# A helical minibinder against a bacterial cyclase domain

The starting design is a 66-residue minibinder with three helices, set against an adenylate/guanylate cyclase domain-containing protein from the Terrabacteria group. All structures and binding outcomes here are computed, not measured.

Target sequence: MRSYGRSIEDRGDRFLTSMLFTDIVGSTALAATLGASKWKELLARHNERAERVIDRHHGRLVETTGDGLLALFDGAERAVRSAIAVRGAMNALELEIRQGVHTGEIELVGGGVRGIAVHLAARIMALAGAGEILVSSTVHDLVDASGLAFEDRGSHELKGFSGARQVFAVVEEKAALEEPAALEKAAAQG

Starting binder: SRRMSAEALIRAVKKELIEYANYEPDTIAHLKTLDDARAFLREQARENPAVAFEYNFILRFIDENA

Structure prediction before any mutation:
Amino acid sequence: MRSYGRSIEDRGDRFLTSMLFTDIVGSTALAATLGASKWKELLARHNERAERVIDRHHGRLVETTGDGLLALFDGAERAVRSAIAVRGAMNALELEIRQGVHTGEIELVGGGVRGIAVHLAARIMALAGAGEILVSSTVHDLVDASGLAFEDRGSHELKGFSGARQVFAVVEEKAALEEPAALEKAAAQG
Amino acid sequence: SRRMSAEALIRAVKKELIEYANYEPDTIAHLKTLDDARAFLREQARENPAVAFEYNFILRFIDENA
Repeated sequence: MRSYGRSIEDRGDRFLTSMLFTDIVGSTALAATLGASKWKELLARHNERAERVIDRHHGRLVETTGDGLLALFDGAERAVRSAIAVRGAMNALELEIRQGVHTGEIELVGGGVRGIAVHLAARIMALAGAGEILVSSTVHDLVDASGLAFEDRGSHELKGFSGARQVFAVVEEKAALEEPAALEKAAAQG
Repeated sequence: SRRMSAEALIRAVKKELIEYANYEPDTIAHLKTLDDARAFLREQARENPAVAFEYNFILRFIDENA
């Protein structure tokens, strides 16, 4: 019966999606410090909390990779806002994570996520330092009316990809977006 | 039967690596046996844990069709 199972040639639908990769910074050392039982408990809390945040942002958790995960979103802004919220949830657990966001074409096959864009998203996450959310230039360009702010992190050679690629870091938007209008109002009052 | 020759499997593995993981043909030309292909895929999964599921997908395909 399994002789007619899915093959590499058996492709699913292709579609454009925004991908969020995360992993826990220093997880090997932390696991060694906590011991297997406490580490397993912390991972379970990590996974449960991350999934709730992702679901709240209308994303779908599609892979867990030990201490990391991959989620899909139907929009770049949702993916970035979910990354910010996931970071906050992990900080509450005293976990530092790094994250990468990319938008590109993927294929779902046998419950798995496939495509060159998946590997690019993972490479972007791997560039991130502790607490950082890095995005591709594609994501940066798509999030143009969002109120999100970015810092240019320059061009990087990514393993498996030709040419240097621009990446950006997500920064919190200060109340300074209000300041041009709020400053005029405040000046009138003061 | 539905089993694939080692040569056909290696061609399929290389096609998957090029199409789905962005490998250049020259960098994987050395994969000539199923043992070479399996060892390469396991090493790539270890080196790239965030996408290990991609390499494990291909490994499972080899096991099911060898």

On the binder's first helix, Glu16 forms salt bridges with target Arg11 and Arg114, while Tyr20 hydrogen-bonds to target Arg11 and Glu107 and pairs its backbone with that of Ile116. The binder's second loop meets target Phe21, His119 and Arg123. Its third helix lays Phe53, Phe57 and Phe61 along the target surface from Leu70 past Val109 to Ile8.

Each design adds mutations to the best design so far and is compared with it.

## The second loop and the surface around target Ile8

With Val51Leu, predicted binding is essentially unchanged. In the binder's second loop, valine rests on target Phe21 and His119; the longer leucine keeps His119 and trades Phe21 for Val118 and Ala122. Binder Glu54 meanwhile loses its salt bridge to target Arg114, so gains and losses may cancel. Valine stays.

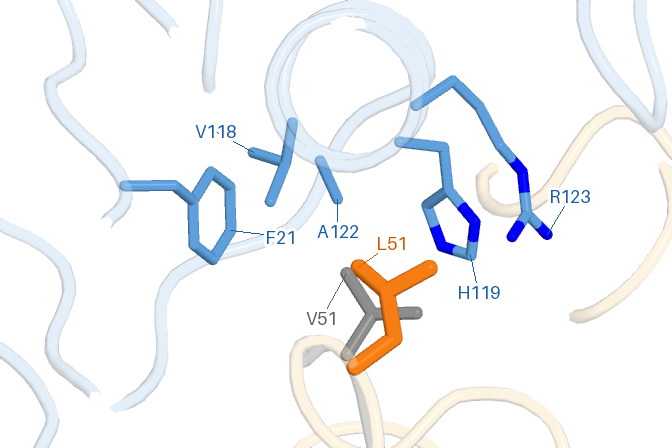
Val51Leu beside target Phe21, Val118, His119 and Ala122, with the old side chain gray, the new one orange and target residues blue. Throughout, dashed lines are the polar contacts of just the one model drawn; the text follows the consensus of the predictions, so the two can differ.

Phe61Pro is predicted to diminish binding sharply. Phenylalanine covers target Ile8 from the third helix, whereas the mutant has no reliably modelled placement. Proline removes the aromatic ring and lacks the backbone NH that a helix needs, and either could explain the loss.

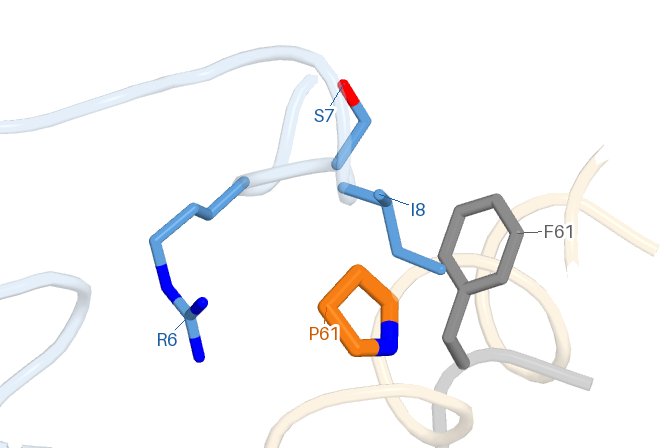
Phe61Pro, overlaid on the earlier design's pose, near target Arg6, Ser7 and Ile8.

For Arg2Tyr, Glu16Gln and Tyr55Glu together, the predicted effect is strongly negative, and the binding mode becomes uncertain. Binder Arg2 has no lasting contact to lose. However, glutamine removes the charge that Glu16 offers the target's arginines, and glutamate replaces the ring that Tyr55 lays on target His119. Their separate costs are unknown.

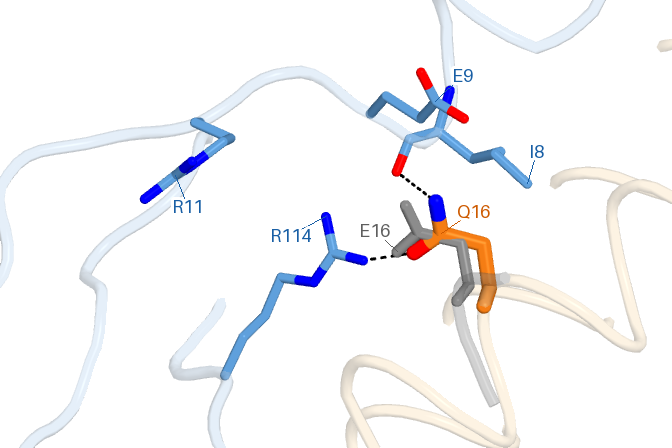
Glu16Gln near target Ile8, Arg11 and Arg114.

Glu16Asp is computed to be favorable. The shorter acid keeps the salt bridge to target Arg114 but gives up Arg11 and Ile8, while binder Phe53 gains contact with target Val118. A small adjustment in fit may be responsible, though the contacts do not clearly explain the gain. This becomes the best design so far.

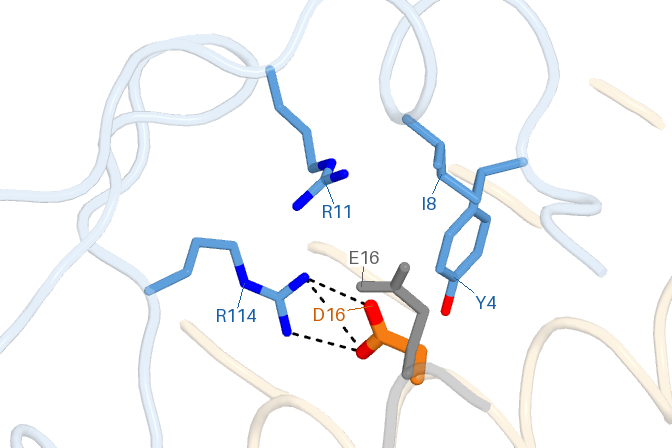
Glu16Asp with target Ile8, Arg11 and Arg114.

## The helices flanking target Arg114

Combining Lys15Arg, Phe53Glu and Glu54Leu is predicted to be highly damaging, and no dependable pose emerges. Binder Lys15, which touches target Met1, keeps its charge as arginine. The other mutations look harsher: one puts an acid where Phe53 nestles against target Glu63, Thr65, Leu70 and Val118, and the other removes Glu54's salt bridge to target Arg114. Repulsion from Glu63 plausibly contributes.

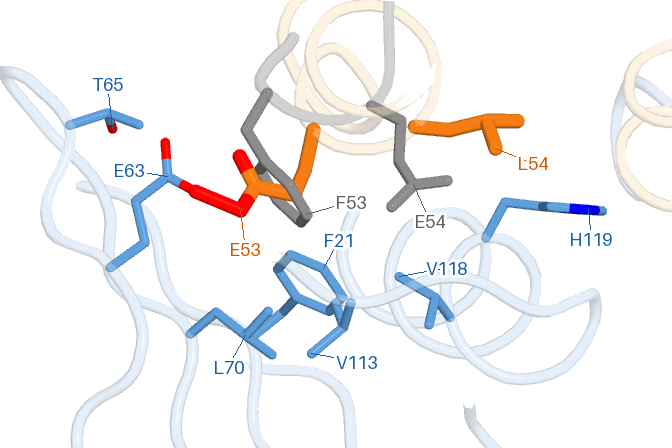
Phe53Glu and Glu54Leu among target Glu63, Thr65, Leu70, Val118 and His119.

Under Ile18Val, Glu47Trp and Phe57Leu, predicted binding is greatly reduced. Binder position 18 only grazes target Ile116 with either side chain. Tryptophan in the second helix cannot maintain Glu47's salt bridge to target Lys159, and Leu57 keeps target Arg114 but exchanges Val109 for Tyr4. The lost charge pair and the lost ring are both possible causes.

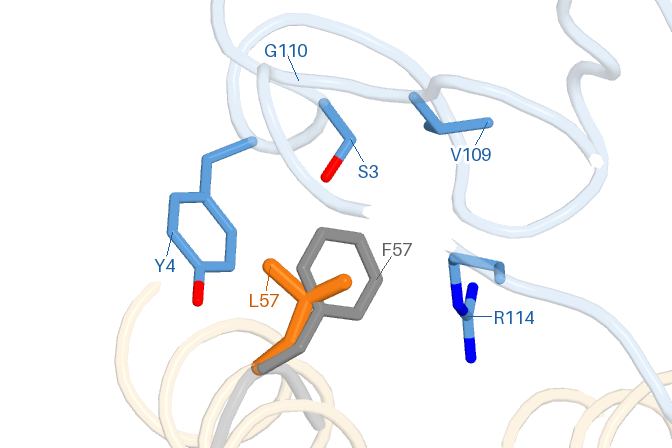
Phe57Leu beside target Tyr4, Val109 and Arg114.

Tyr20Phe alone is computed to be very unfavorable. Without the hydroxyl, the hydrogen bond to target Glu107 disappears, the backbone pairing with Ile116 goes too, and the binder shifts. The ring moves from target Glu107 and Arg114 to Gly115, Ile116 and His119. The hydroxyl thus appears to hold the ring in its polar site.

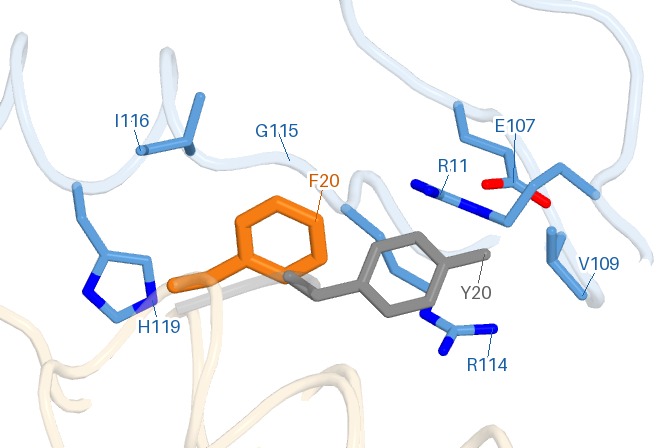
Tyr20Phe among target Glu107, Arg114, Gly115, Ile116 and His119.

## Around target His119 and the neighboring patches

Met4Lys, Asn48Tyr and Glu54His together are predicted to boost binding. Lys4 gives a previously unengaged binder position a salt bridge to target Glu9. Tyr48 replaces a hydrogen bond to target Arg123 with packing against Arg123 and Lys159, whose long, positively charged side chains suit an aromatic ring. His54 surrenders the salt bridge to target Arg114 but hydrogen-bonds to His119. Any of these could drive the gain, and all three are carried forward.

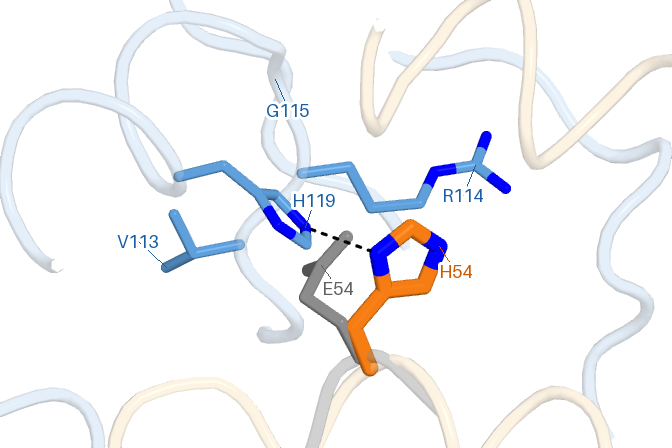
Glu54His with target Arg114 and His119.

The predicted effect of Phe53Leu is markedly negative. Phenylalanine lies against target Glu63 and Leu70, but leucine loses Leu70 and merely brushes Glu63, Gly111 and Gly112. Hydrophobicity alone seems insufficient here; the site probably needs the ring's reach and flat face.

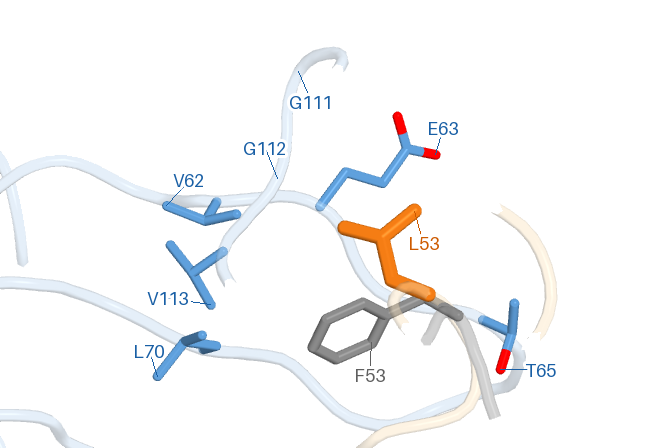
Phe53Leu near target Glu63, Leu70, Gly111 and Gly112.

Pairing Tyr20Glu with Ala21Gly is predicted to diminish binding severely. Glu20 finds salt bridges to target Arg11 and Arg14, but loses tyrosine's contacts with Glu107 and its backbone pairing with Ile116. Glycine removes the methyl group resting on target His119 and may loosen the first helix. The new charge pairs apparently cannot offset these losses.

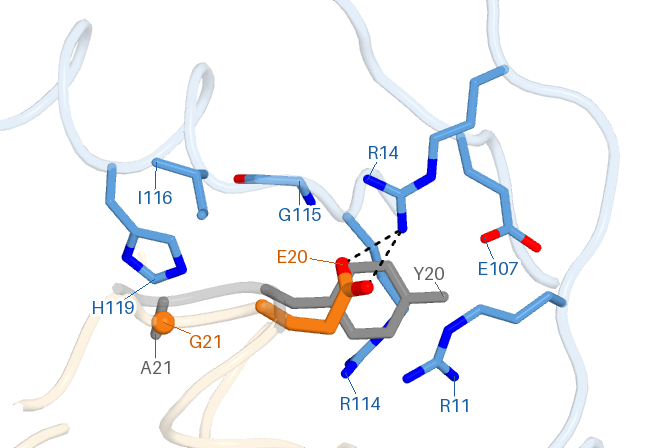
Tyr20Glu and Ala21Gly with target Arg11, Arg14, Glu107, Ile116 and His119.

## The binder's loops at target Phe161 and Phe21

A design carrying Asn22Trp and Phe57Tyr is predicted to bind far more weakly. In the first loop, Trp22 still contacts target Ile116 and Phe161, but lacks asparagine's hydrogen bond to the Gly160 backbone. Tyr57 stays on target Ile8 and hydrogen-bonds to the backbone of Ser7. The missing loop bond is a plausible cause, though neither mutation is tested alone.

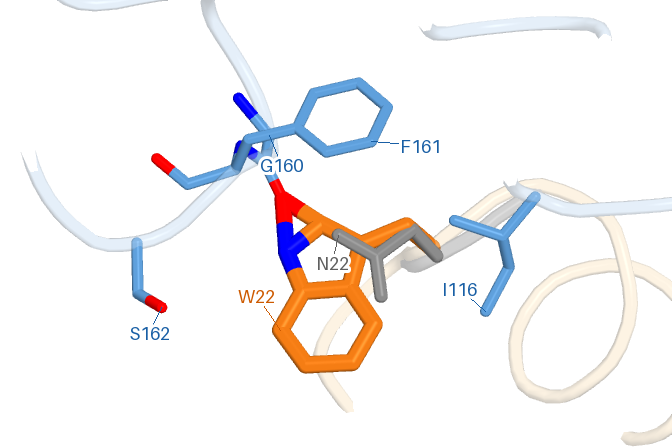
Asn22Trp beside target Ile116, Gly160 and Phe161.

Pro49Ala with Ala50Ile is computed to be unfavorable. Binder position 49 scarcely reaches target Thr65 in either form, while Ile50 extends alanine's contact with target Phe21 to Gly68 and Met125. The added contacts do not explain the decline; crowding, or a more flexible loop without proline, might.

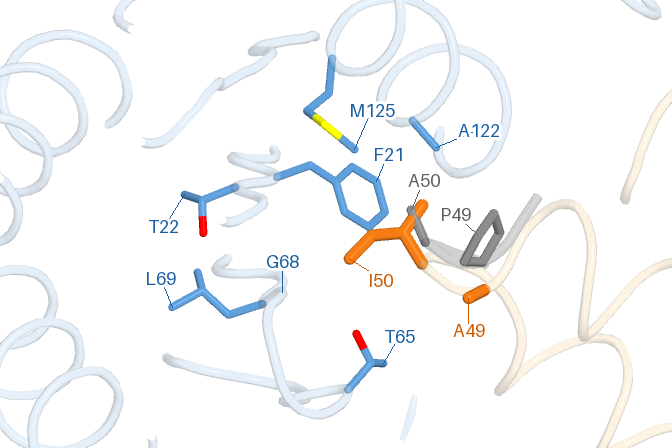
Pro49Ala and Ala50Ile near target Phe21, Thr65, Gly68 and Met125.

When Tyr20Thr, Asn22Leu and Phe57Tyr are combined, predicted binding is drastically reduced. Threonine has a hydroxyl but appears too short to reproduce tyrosine's hydrogen bonds to target Arg11, Glu107 and Arg114. Leu22 keeps target Ile116 and Phe161 but loses the Gly160 bond, and Tyr57 settles against target Ile8, Val109 and Arg114. The loss of neighboring polar anchors probably outweighs that packing.

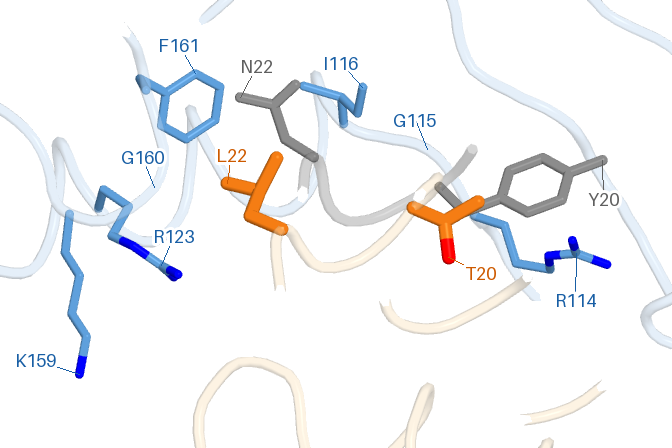
Tyr20Thr and Asn22Leu with target Arg114, Ile116, Gly160 and Phe161.

## The rim at target Lys159 and the third helix

Glu47Asp is predicted to be tolerated, with no clear gain or loss. The shorter acid no longer holds the salt bridge to target Lys159, which suggests that this pair contributes little in the current design. Glutamate is retained.

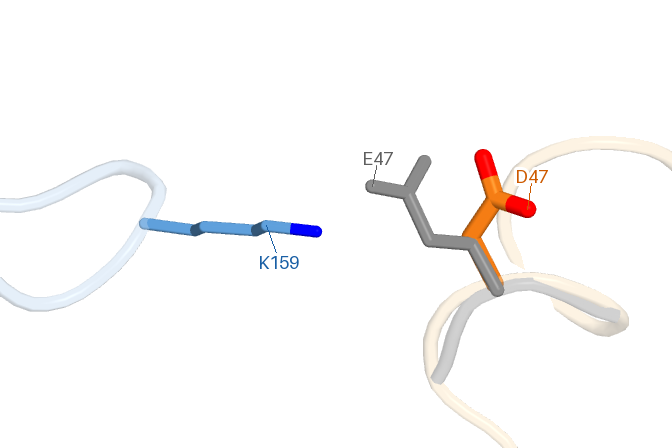
Glu47Asp near target Lys159.

Val51Leu, now joined by Ile58Thr, has a strongly negative predicted effect. Leucine again adds target Val118 and Ala122 to the His119 contact, and Thr58, like isoleucine, touches target Ile8. Since Val51Leu was neutral in the starting design, suspicion falls on threonine, which is more polar and less suited to a helix. The background has changed, however, so this remains an inference.

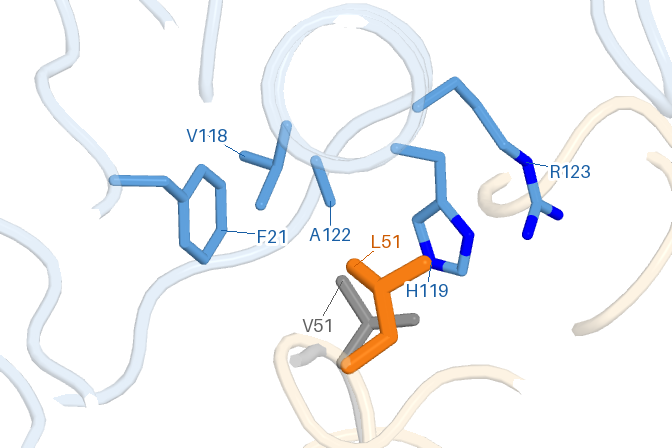
Val51Leu beside target Val118, His119 and Ala122.

Asp16Glu together with Phe57Trp is predicted to be advantageous. The restored glutamate makes the same contacts that aspartate has in this background, with target Ile8 and Arg114. Where Phe57 touches target Ser7 and Ile8, the larger indole spans Arg6, Ile8, Val109, Gly112 and Arg114. This broader coverage is the likelier source of the gain, although it is not isolated. Both mutations are kept.

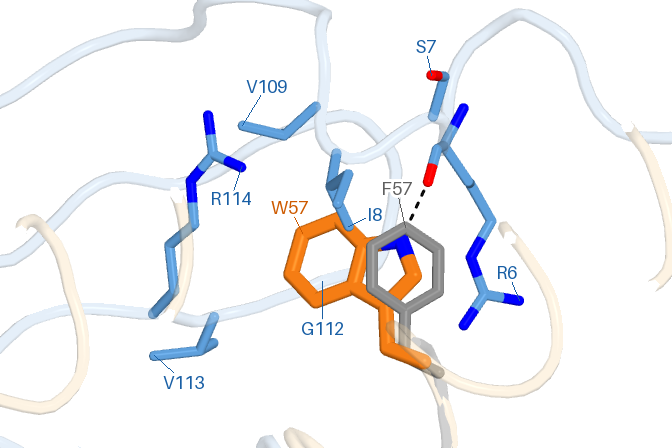
Phe57Trp among target Arg6, Ile8, Val109, Gly112 and Arg114.

## What the target asks of a binder

That last design is the best overall, with a confidently modelled interface and predicted binding far better than at the start. Its net mutations are Met4Lys, Asn48Tyr, Glu54His and Phe57Trp.

Final binder: SRRKSAEALIRAVKKELIEYANYEPDTIAHLKTLDDARAFLREQAREYPAVAFHYNWILRFIDENA

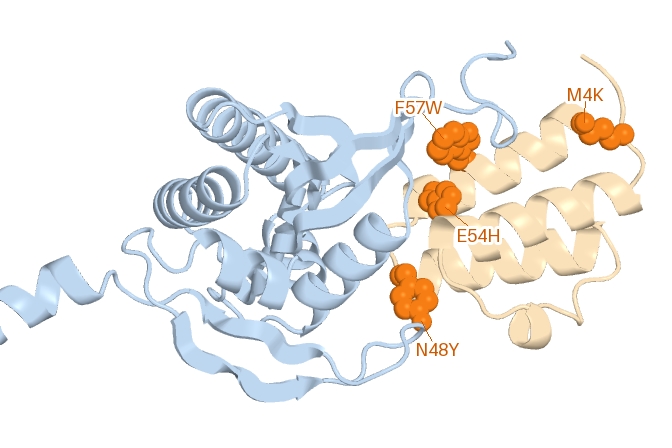
The final complex, with the target pale blue, the binder pale orange and side chains that differ from the start as orange spheres.

The predictions favor aromatic side chains shaped to their sites. The clearest cases are binder Tyr20, whose hydroxyl reaches target Glu107 and the nearby arginines, and Phe53, which covers target Glu63 and Leu70. The best design also places Trp57 between target Ile8, Val109 and Arg114, with hydrophobic Ile58 and Phe61 against Ile8.

Around these, the models favor an acid of either length at binder position 16, facing target Arg114, and Asn22 bonded to the target's Gly160 backbone. Lys4, Tyr48 and His54 are supported as a group. Positions 47 and 51 each tolerate a conservative mutation.

The predictions argue against removing Tyr20's hydroxyl or ring, shrinking or charging Phe53, and putting proline in the third helix. With less certainty, they disfavor hydrophobic replacements for Asn22, a polar residue at position 58, and added bulk at position 50 with loss of Pro49. On this target, extra contacts do not appear to compensate for displacing a well-seated ring or hydrogen bond.